# Shaping an antibody against Pseudomonas diadenosine tetraphosphate hydrolase

The target, diadenosine tetraphosphate hydrolase from Pseudomonas (possibly one domain of it): MGWELTVSVDSVIYPLSVVQRTAYALAQNLMIQIRQADNLIHLDAAPTLLAGGTGSVTSAQQARELILRSLNDFALRAQIQHETSGLRELLAAAALRGAGV

The starting antibody Fv, with heavy (HC) and light (LC) chains each numbered sequentially: VH: EVQLQESGPSLVKPSQTLSLTCSVTGDSSLSDLWSWIRKFPGNKLEYMGYILYDGSTYYHPSLKSRISITRDTSKNQHYLQLSSVTTEDTATYYCANNHELYWGEGTLVTVSA VL: DIVLTQSPATLSVTPGDSVSLSCRASQSVSDFLHWYQQKSHESPRLLIKYATRLASGIPSRFSGSGSGTDFTLSINSVETEDFGMYFCQQSAKRSNTFGGGTKLEIK

The two are predicted to dock like this:
Amino acid sequence: MGWELTVSVDSVIYPLSVVQRTAYALAQNLMIQIRQADNLIHLDAAPTLLAGGTGSVTSAQQARELILRSLNDFALRAQIQHETSGLRELLAAAALRGAGV
Amino acid sequence: EVQLQESGPSLVKPSQTLSLTCSVTGDSSLSDLWSWIRKFPGNKLEYMGYILYDGSTYYHPSLKSRISITRDTSKNQHYLQLSSVTTEDTATYYCANNHELYWGEGTLVTVSA
Amino acid sequence: DIVLTQSPATLSVTPGDSVSLSCRASQSVSDFLHWYQQKSHESPRLLIKYATRLASGIPSRFSGSGSGTDFTLSINSVETEDFGMYFCQQSAKRSNTFGGGTKLEIK
């Protein structure tokens, strides 16, 4: 039987780009529609309609855990990328200048 | 089978803090947004705010620093605190979730000297 | 805040009549519009979510339509248990708002 679920997050904590990456990464497991209302982003999830979908998700609880885990993973990846971006630019700039010497 | 139940005192004196508990029992979906709503005498409804699963909150600007919404996920409960109440805070208070859009039965709180 | 205006304020009908209740928003709420029924001394009961989606356990004589600013709740062949208060809610903004309600009463 079908189930449905809505997961709602604050866009300050989970920016739209993180939510979009999550929905894309889970596309073979879940049908996810993204809707934004003010600072809330809603992920409306349902069972995939694709025949032969692997990793079938059979309950709303299972879907929720999968979505939250993926959201947290992509949020962490985005945080790490942001925290290291200045250092990478500085190291690249230093390498270019060193080569000129 | 899912039940939402508000509990707390029915009478609060002006300047005190109103404290209510919303308990969820039955087949608990892990609701990811828990809200508080109040209905004034005269049937006007006011959305007070919410707490998300990740702990982030929203409070209606009219309630500003007087309101606090918190949760205890181990007890499957969330809480409303409204400080410095006046007689204008007399209302029926409801908790609700956004997954099933269920409302609790409501609890009347009267603020009276 | 987004103002939701419901009309009419009161609607008197005979069981078997079909009726439409209006909710108009002061600005677009997309489909973030929900309909509730509240009978005396009861908590609100969800009828329609997201403008058109019938809630679980609600009879198919209830339907919703509209998007943006103009929304309609329709009851096809009113039954005696349908009399009571109906109100709309928008959730397009975190500062959710509610309509003033329409009372459906027996003629």

Every structure here is computed, and every verdict on binding comes from a predicted interface rather than a measurement.

## CDR-L3 and the heavy-chain loops

What happens with LC K93Y, in CDR-L3? It ranks far lower than the start. The lysine rests against target D38, whereas the tyrosine variant has no reliable pose. A flexible, positive side chain probably suits this acidic loop better than a neutral ring.

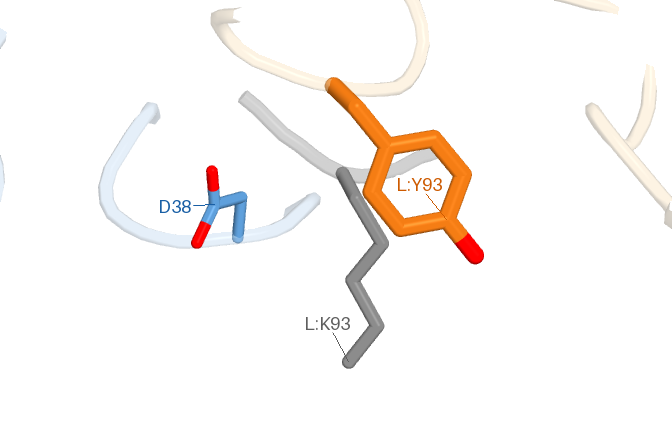
LC K93Y beside target D38, with the old side chain gray, the new one orange and target residues blue. Only one of the repeated predictions is pictured each time, with dashes for its possible hydrogen bonds; the description keeps to bonds found in a majority of the models.

How about HC S31L + LC S91A, in CDR-H1 and CDR-L3? The pair ranks higher and is carried forward. Before and after, HC 31 only grazes target R64, and LC 91 only grazes target A37. LC F32 gains target Q36, but HC L30 loses target R64 and HC D54 loses target Y14. These contacts do not explain the gain, and neither mutation can be credited alone.

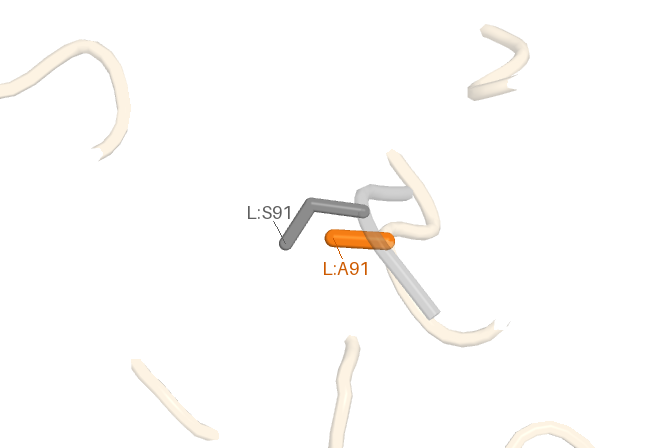
LC S91A, with no target residue close enough to draw.

Does removing a hydroxyl with HC Y53F matter? The design is more likely to bind, by the model, and becomes the best so far. The CDR-H2 tyrosine packs on target L68, while phenylalanine also reaches V9 and Y14, suggesting that this greasy patch prefers a nonpolar ring. Elsewhere, HC S29 gains a hydrogen bond to target Q61, and the salt bridge to target D38 passes from LC R94 to LC K93.

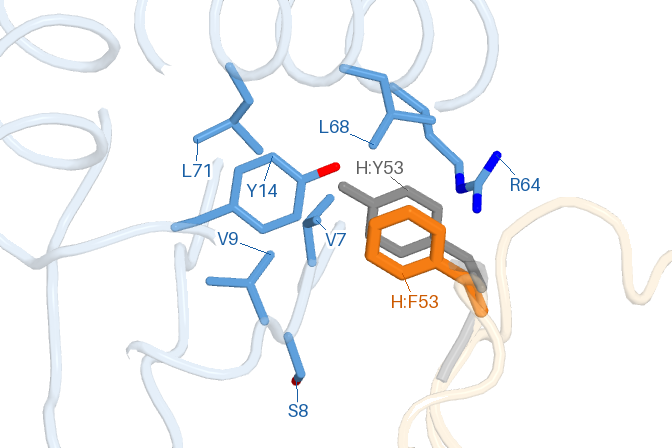
HC Y53F among target V7, S8, V9, Y14, R64, L68 and L71.

## The D38 loop, the strands and the helix

What do the conservative swaps HC Y50F + LC R94K do? They rank lower than the best design so far. Either ring at HC 50 packs on target L40. The new lysine keeps the backbone hydrogen bond to target D38 and forms a salt bridge with D10, but stops packing on D38. LC K93 loses its own bridge to that residue and HC L33 leaves target L40, losses that may outweigh the new charge pair.

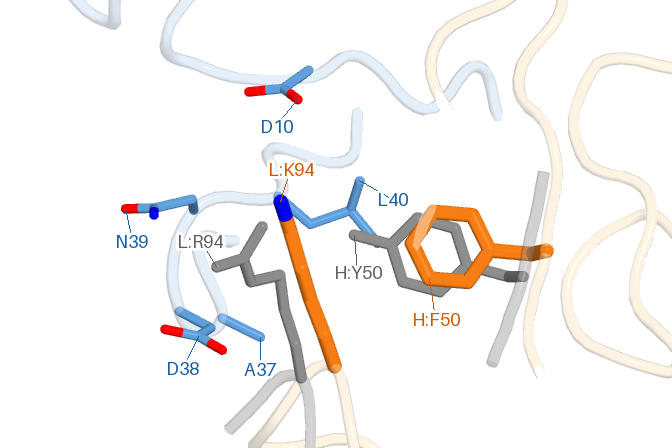
HC Y50F + LC R94K near target D10, A37, D38, N39 and L40.

Where does LC Y50S + LC R94I land? It also ranks lower. In CDR-L2, the tyrosine lies against target R35, while serine makes no lasting contact. Isoleucine holds target D38 but gives up the arginine's contact with N39. Either loss could be responsible.

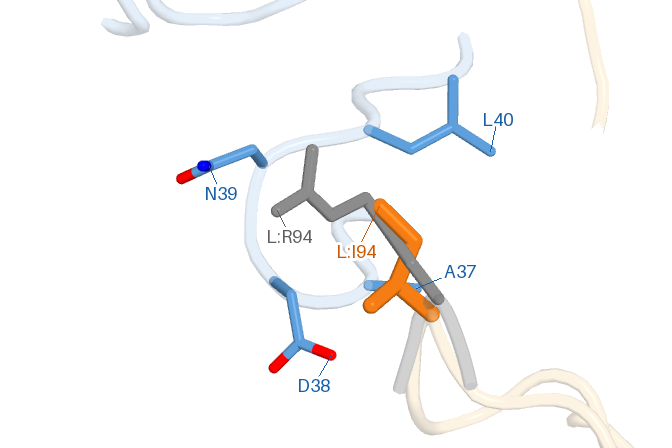
LC R94I near target A37, D38, N39 and L40.

What does HC H99Q change in CDR-H3? The ranking stays about level, and the mutation is not kept. Histidine packs on target T6 and H42, whereas glutamine merely brushes H42, so this packing seems to count for little.

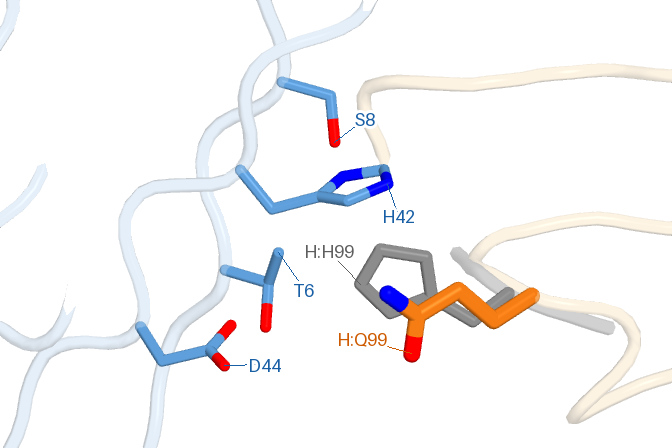
HC H99Q near target T6, S8, H42 and D44.

And HC L30G, in CDR-H1? By the model, binding becomes less likely. In the best design so far, the leucine spans target L5 on a strand and A60, Q61 and R64 on a helix. Glycine scarcely reaches L5, so it probably leaves that surface uncovered and may also loosen the loop.

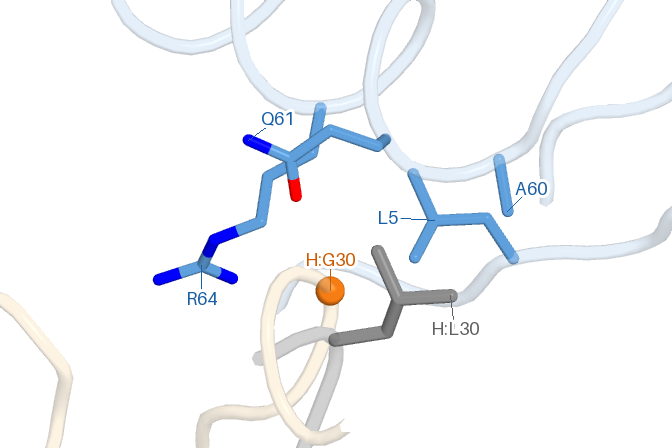
HC L30G facing target L5, A60, Q61 and R64.

How does LC R94K fare alone? It ranks lower. Both residues pack on target D38 and N39 and make the backbone hydrogen bond to D38, so the contacts offer no explanation. Positive charge is evidently not enough here, and the earlier drop with HC Y50F need not be the phenylalanine's doing.

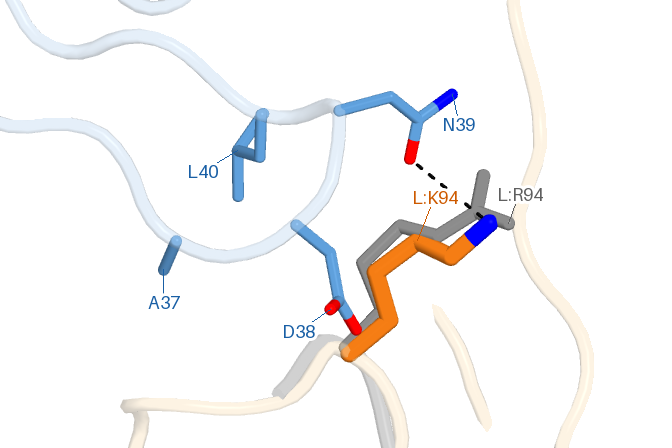
LC R94K near target A37, D38, N39 and L40.

What follows from HC D32P + LC F32W? The ranking falls steeply. Beforehand, HC D32 packs on target V7 and forms a salt bridge with R64, while LC F32 packs on target R35 and A37. Afterwards, the model cannot place the antibody with confidence. Proline removes a charge and constrains the backbone, and tryptophan adds bulk, so either could spoil the fit.

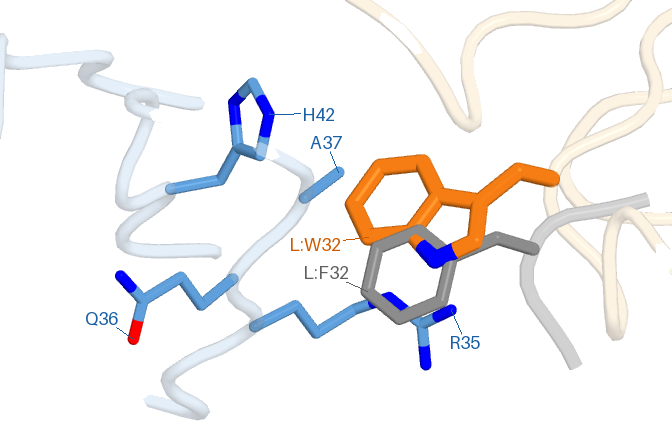
LC F32W near target R35, Q36, A37 and H42.

What about HC D32W + HC F53N? This design is far less likely to bind, by the model, and has no dependable pose. It gives up both the aspartate beside target V7 and R64 and the ring against V9, Y14 and L68. Asparagine seems a poor match for that nonpolar patch, though the two effects cannot be separated.

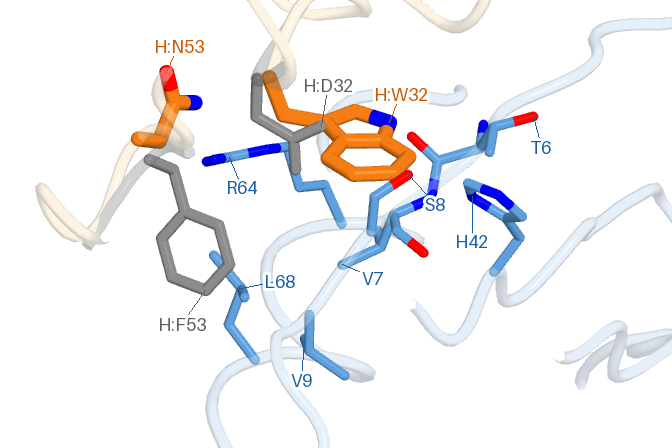
HC D32W + HC F53N laid onto the earlier design's pose, near target T6, V7, S8, V9, H42, R64 and L68.

How does HC S56T + LC R94Q compare? It ranks higher and becomes the best design so far. In CDR-H2, serine only skims target D10 and I13, while threonine, with its extra methyl, packs on D10. Glutamine preserves the arginine's contacts with target D38 and N39 and adds a hydrogen bond to the N39 backbone. Either gain may offset the lost packing of HC F53 on target Y14 and LC F32 on target A37.

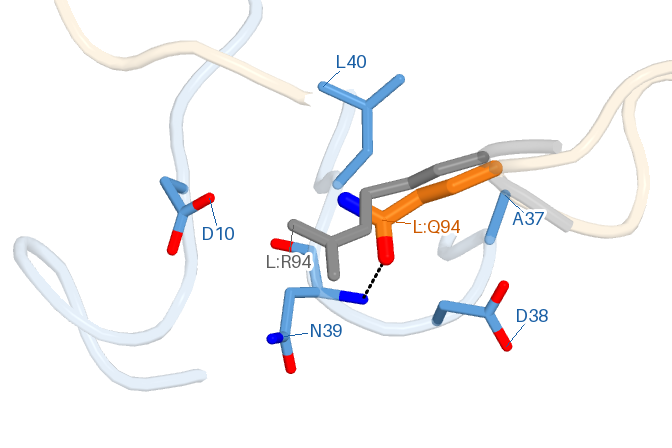
LC R94Q near target D10, A37, D38, N39 and L40.

## CDR-H1 and the other loop edges

What comes of HC D27H + HC S29V? The pair ranks lower. Position 27 trades a faint touch on target Q61 for one on R64, and valine loses the serine's slight contact with both. Nearby, HC L30 comes away from target L5, A60 and Q61, so the cost may be indirect.

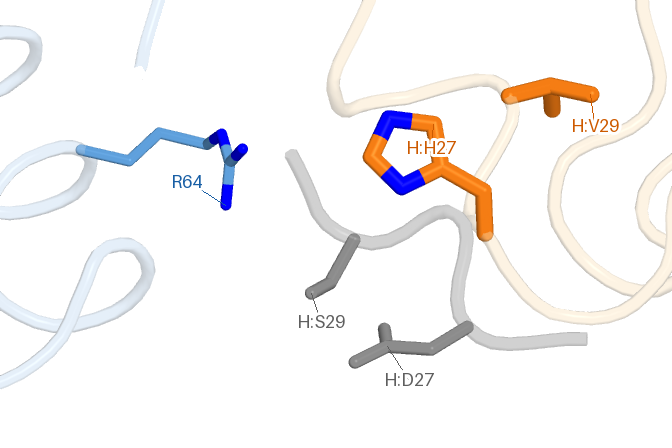
HC D27H + HC S29V near target R64, with the old binder laid onto the new pose.

What does proline do in LC S95P? The design ranks far lower. Serine hardly meets target D38, and proline has no steady contact. Yet LC K93 and LC Q94 both stop packing on D38, and the lysine's salt bridge goes too. Proline probably reshapes CDR-L3 and displaces these neighbours.

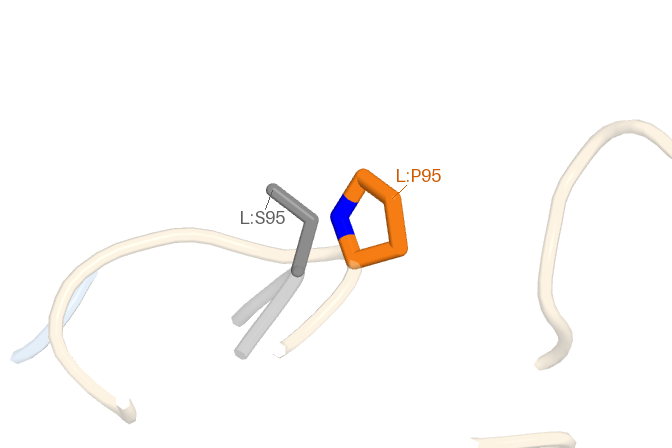
LC S95P, with no target residue close enough to draw.

What about HC D27H + HC L30A? Binding is much less likely, by the model. Neither new residue keeps a steady contact, so the leucine's hold on target L5, A60, Q61 and R64 is gone. HC D32 also trades its hydrogen bond to the target S8 backbone for a salt bridge with R64. As with glycine, a small residue at 30 is the likely problem.

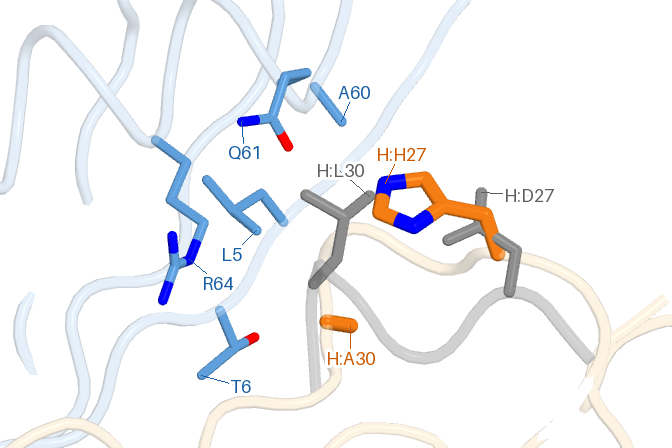
HC D27H + HC L30A near target L5, T6, A60, Q61 and R64.

Does HC N98D + HC H99Q shift anything? The ranking hardly moves, and the pair is set aside. Position 98 has no steady target contact in either form. Glutamine exchanges the histidine's packing on target T6 and H42 for a hydrogen bond to the T6 backbone, again suggesting a tolerant spot.

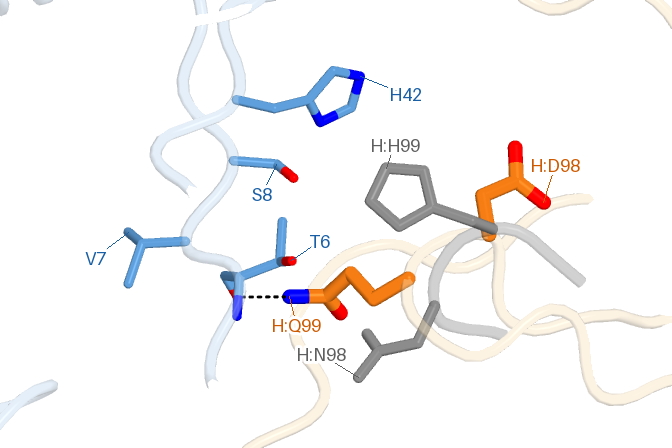
HC N98D + HC H99Q near target T6, V7, S8 and H42.

How does HC D27F + LC Y50H do? It ranks far lower. Phenylalanine packs on target Q61, which aspartate only grazes, and histidine adds a hydrogen bond to the tyrosine's packing on target R35. But HC L30 loses target L5 and A60. The new contacts may come at the leucine's expense, though neither mutation is tested alone.

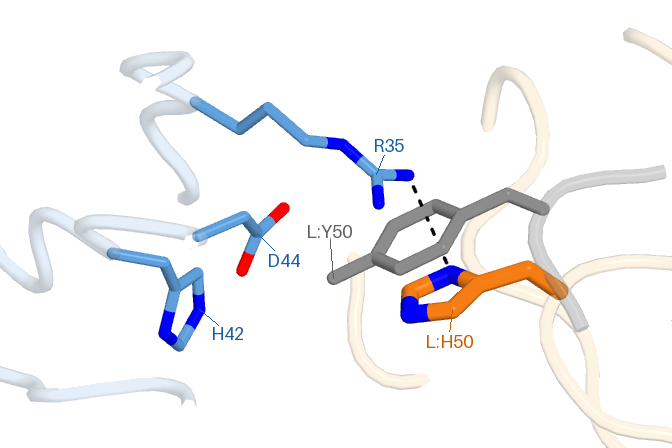
LC Y50H near target R35, H42 and D44.

And HC D27H + HC N98D? It ranks about the same and is not kept. Position 27 loses its faint touch on target Q61, and 98 still has no steady contact. HC D27H thus appears tolerable, which points to HC S29V and HC L30A as the likelier causes of the earlier drops.

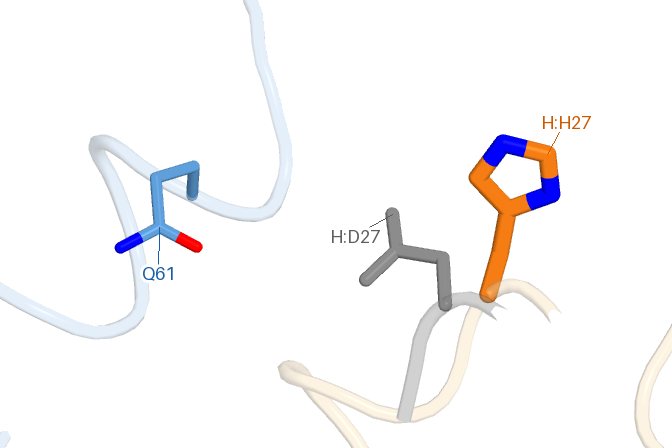
HC D27H near target Q61.

## The whole interface

The best design carries HC S31L + HC Y53F + HC S56T + LC S91A + LC R94Q. It ranks far higher than the start, with a confidently predicted interface.

Its sequence: VH: EVQLQESGPSLVKPSQTLSLTCSVTGDSSLLDLWSWIRKFPGNKLEYMGYILFDGTTYYHPSLKSRISITRDTSKNQHYLQLSSVTTEDTATYYCANNHELYWGEGTLVTVSA VL: DIVLTQSPATLSVTPGDSVSLSCRASQSVSDFLHWYQQKSHESPRLLIKYATRLASGIPSRFSGSGSGTDFTLSINSVETEDFGMYFCQQAAKQSNTFGGGTKLEIK

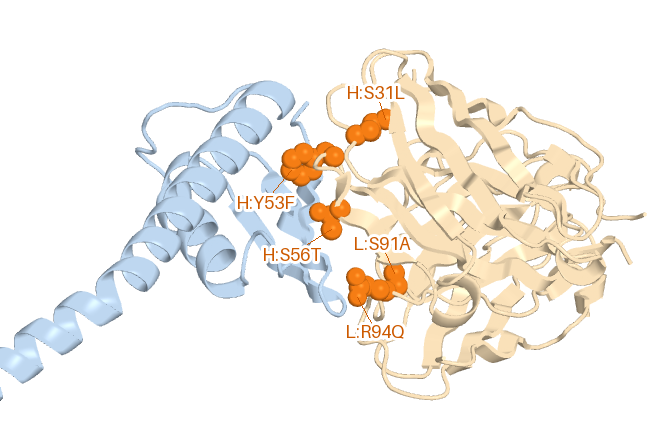
The final complex, with the target pale blue, the binder pale orange and side chains that differ from the start as orange spheres.

So what does this target want? The predictions favor nonpolar cover for its strands and helix: leucine at HC 30 against target L5, A60, Q61 and R64, and phenylalanine at HC 53 against V9 and L68. HC L33, Y50 and L52 surround target L40, while HC D32 hydrogen-bonds to the target S8 backbone.

At the target's D38 loop, they favor lysine at LC 93 for a salt bridge. The best design also has a neutral, hydrogen-bonding glutamine at LC 94, introduced together with threonine at HC 56 against target D10. Target R35 meets an acid, LC D31, and the rings of LC F32 and Y50.

HC 98 and 99 appear to tolerate the swaps tried. The predictions disfavor shrinking HC 30, tyrosine at LC 93, lysine at LC 94 and proline at LC 95. Replacing HC D32 or LC Y50 also looks risky, though both are tested only in pairs. Above all, they favor keeping HC L30 seated and CDR-L3 against target D38 over adding contacts elsewhere.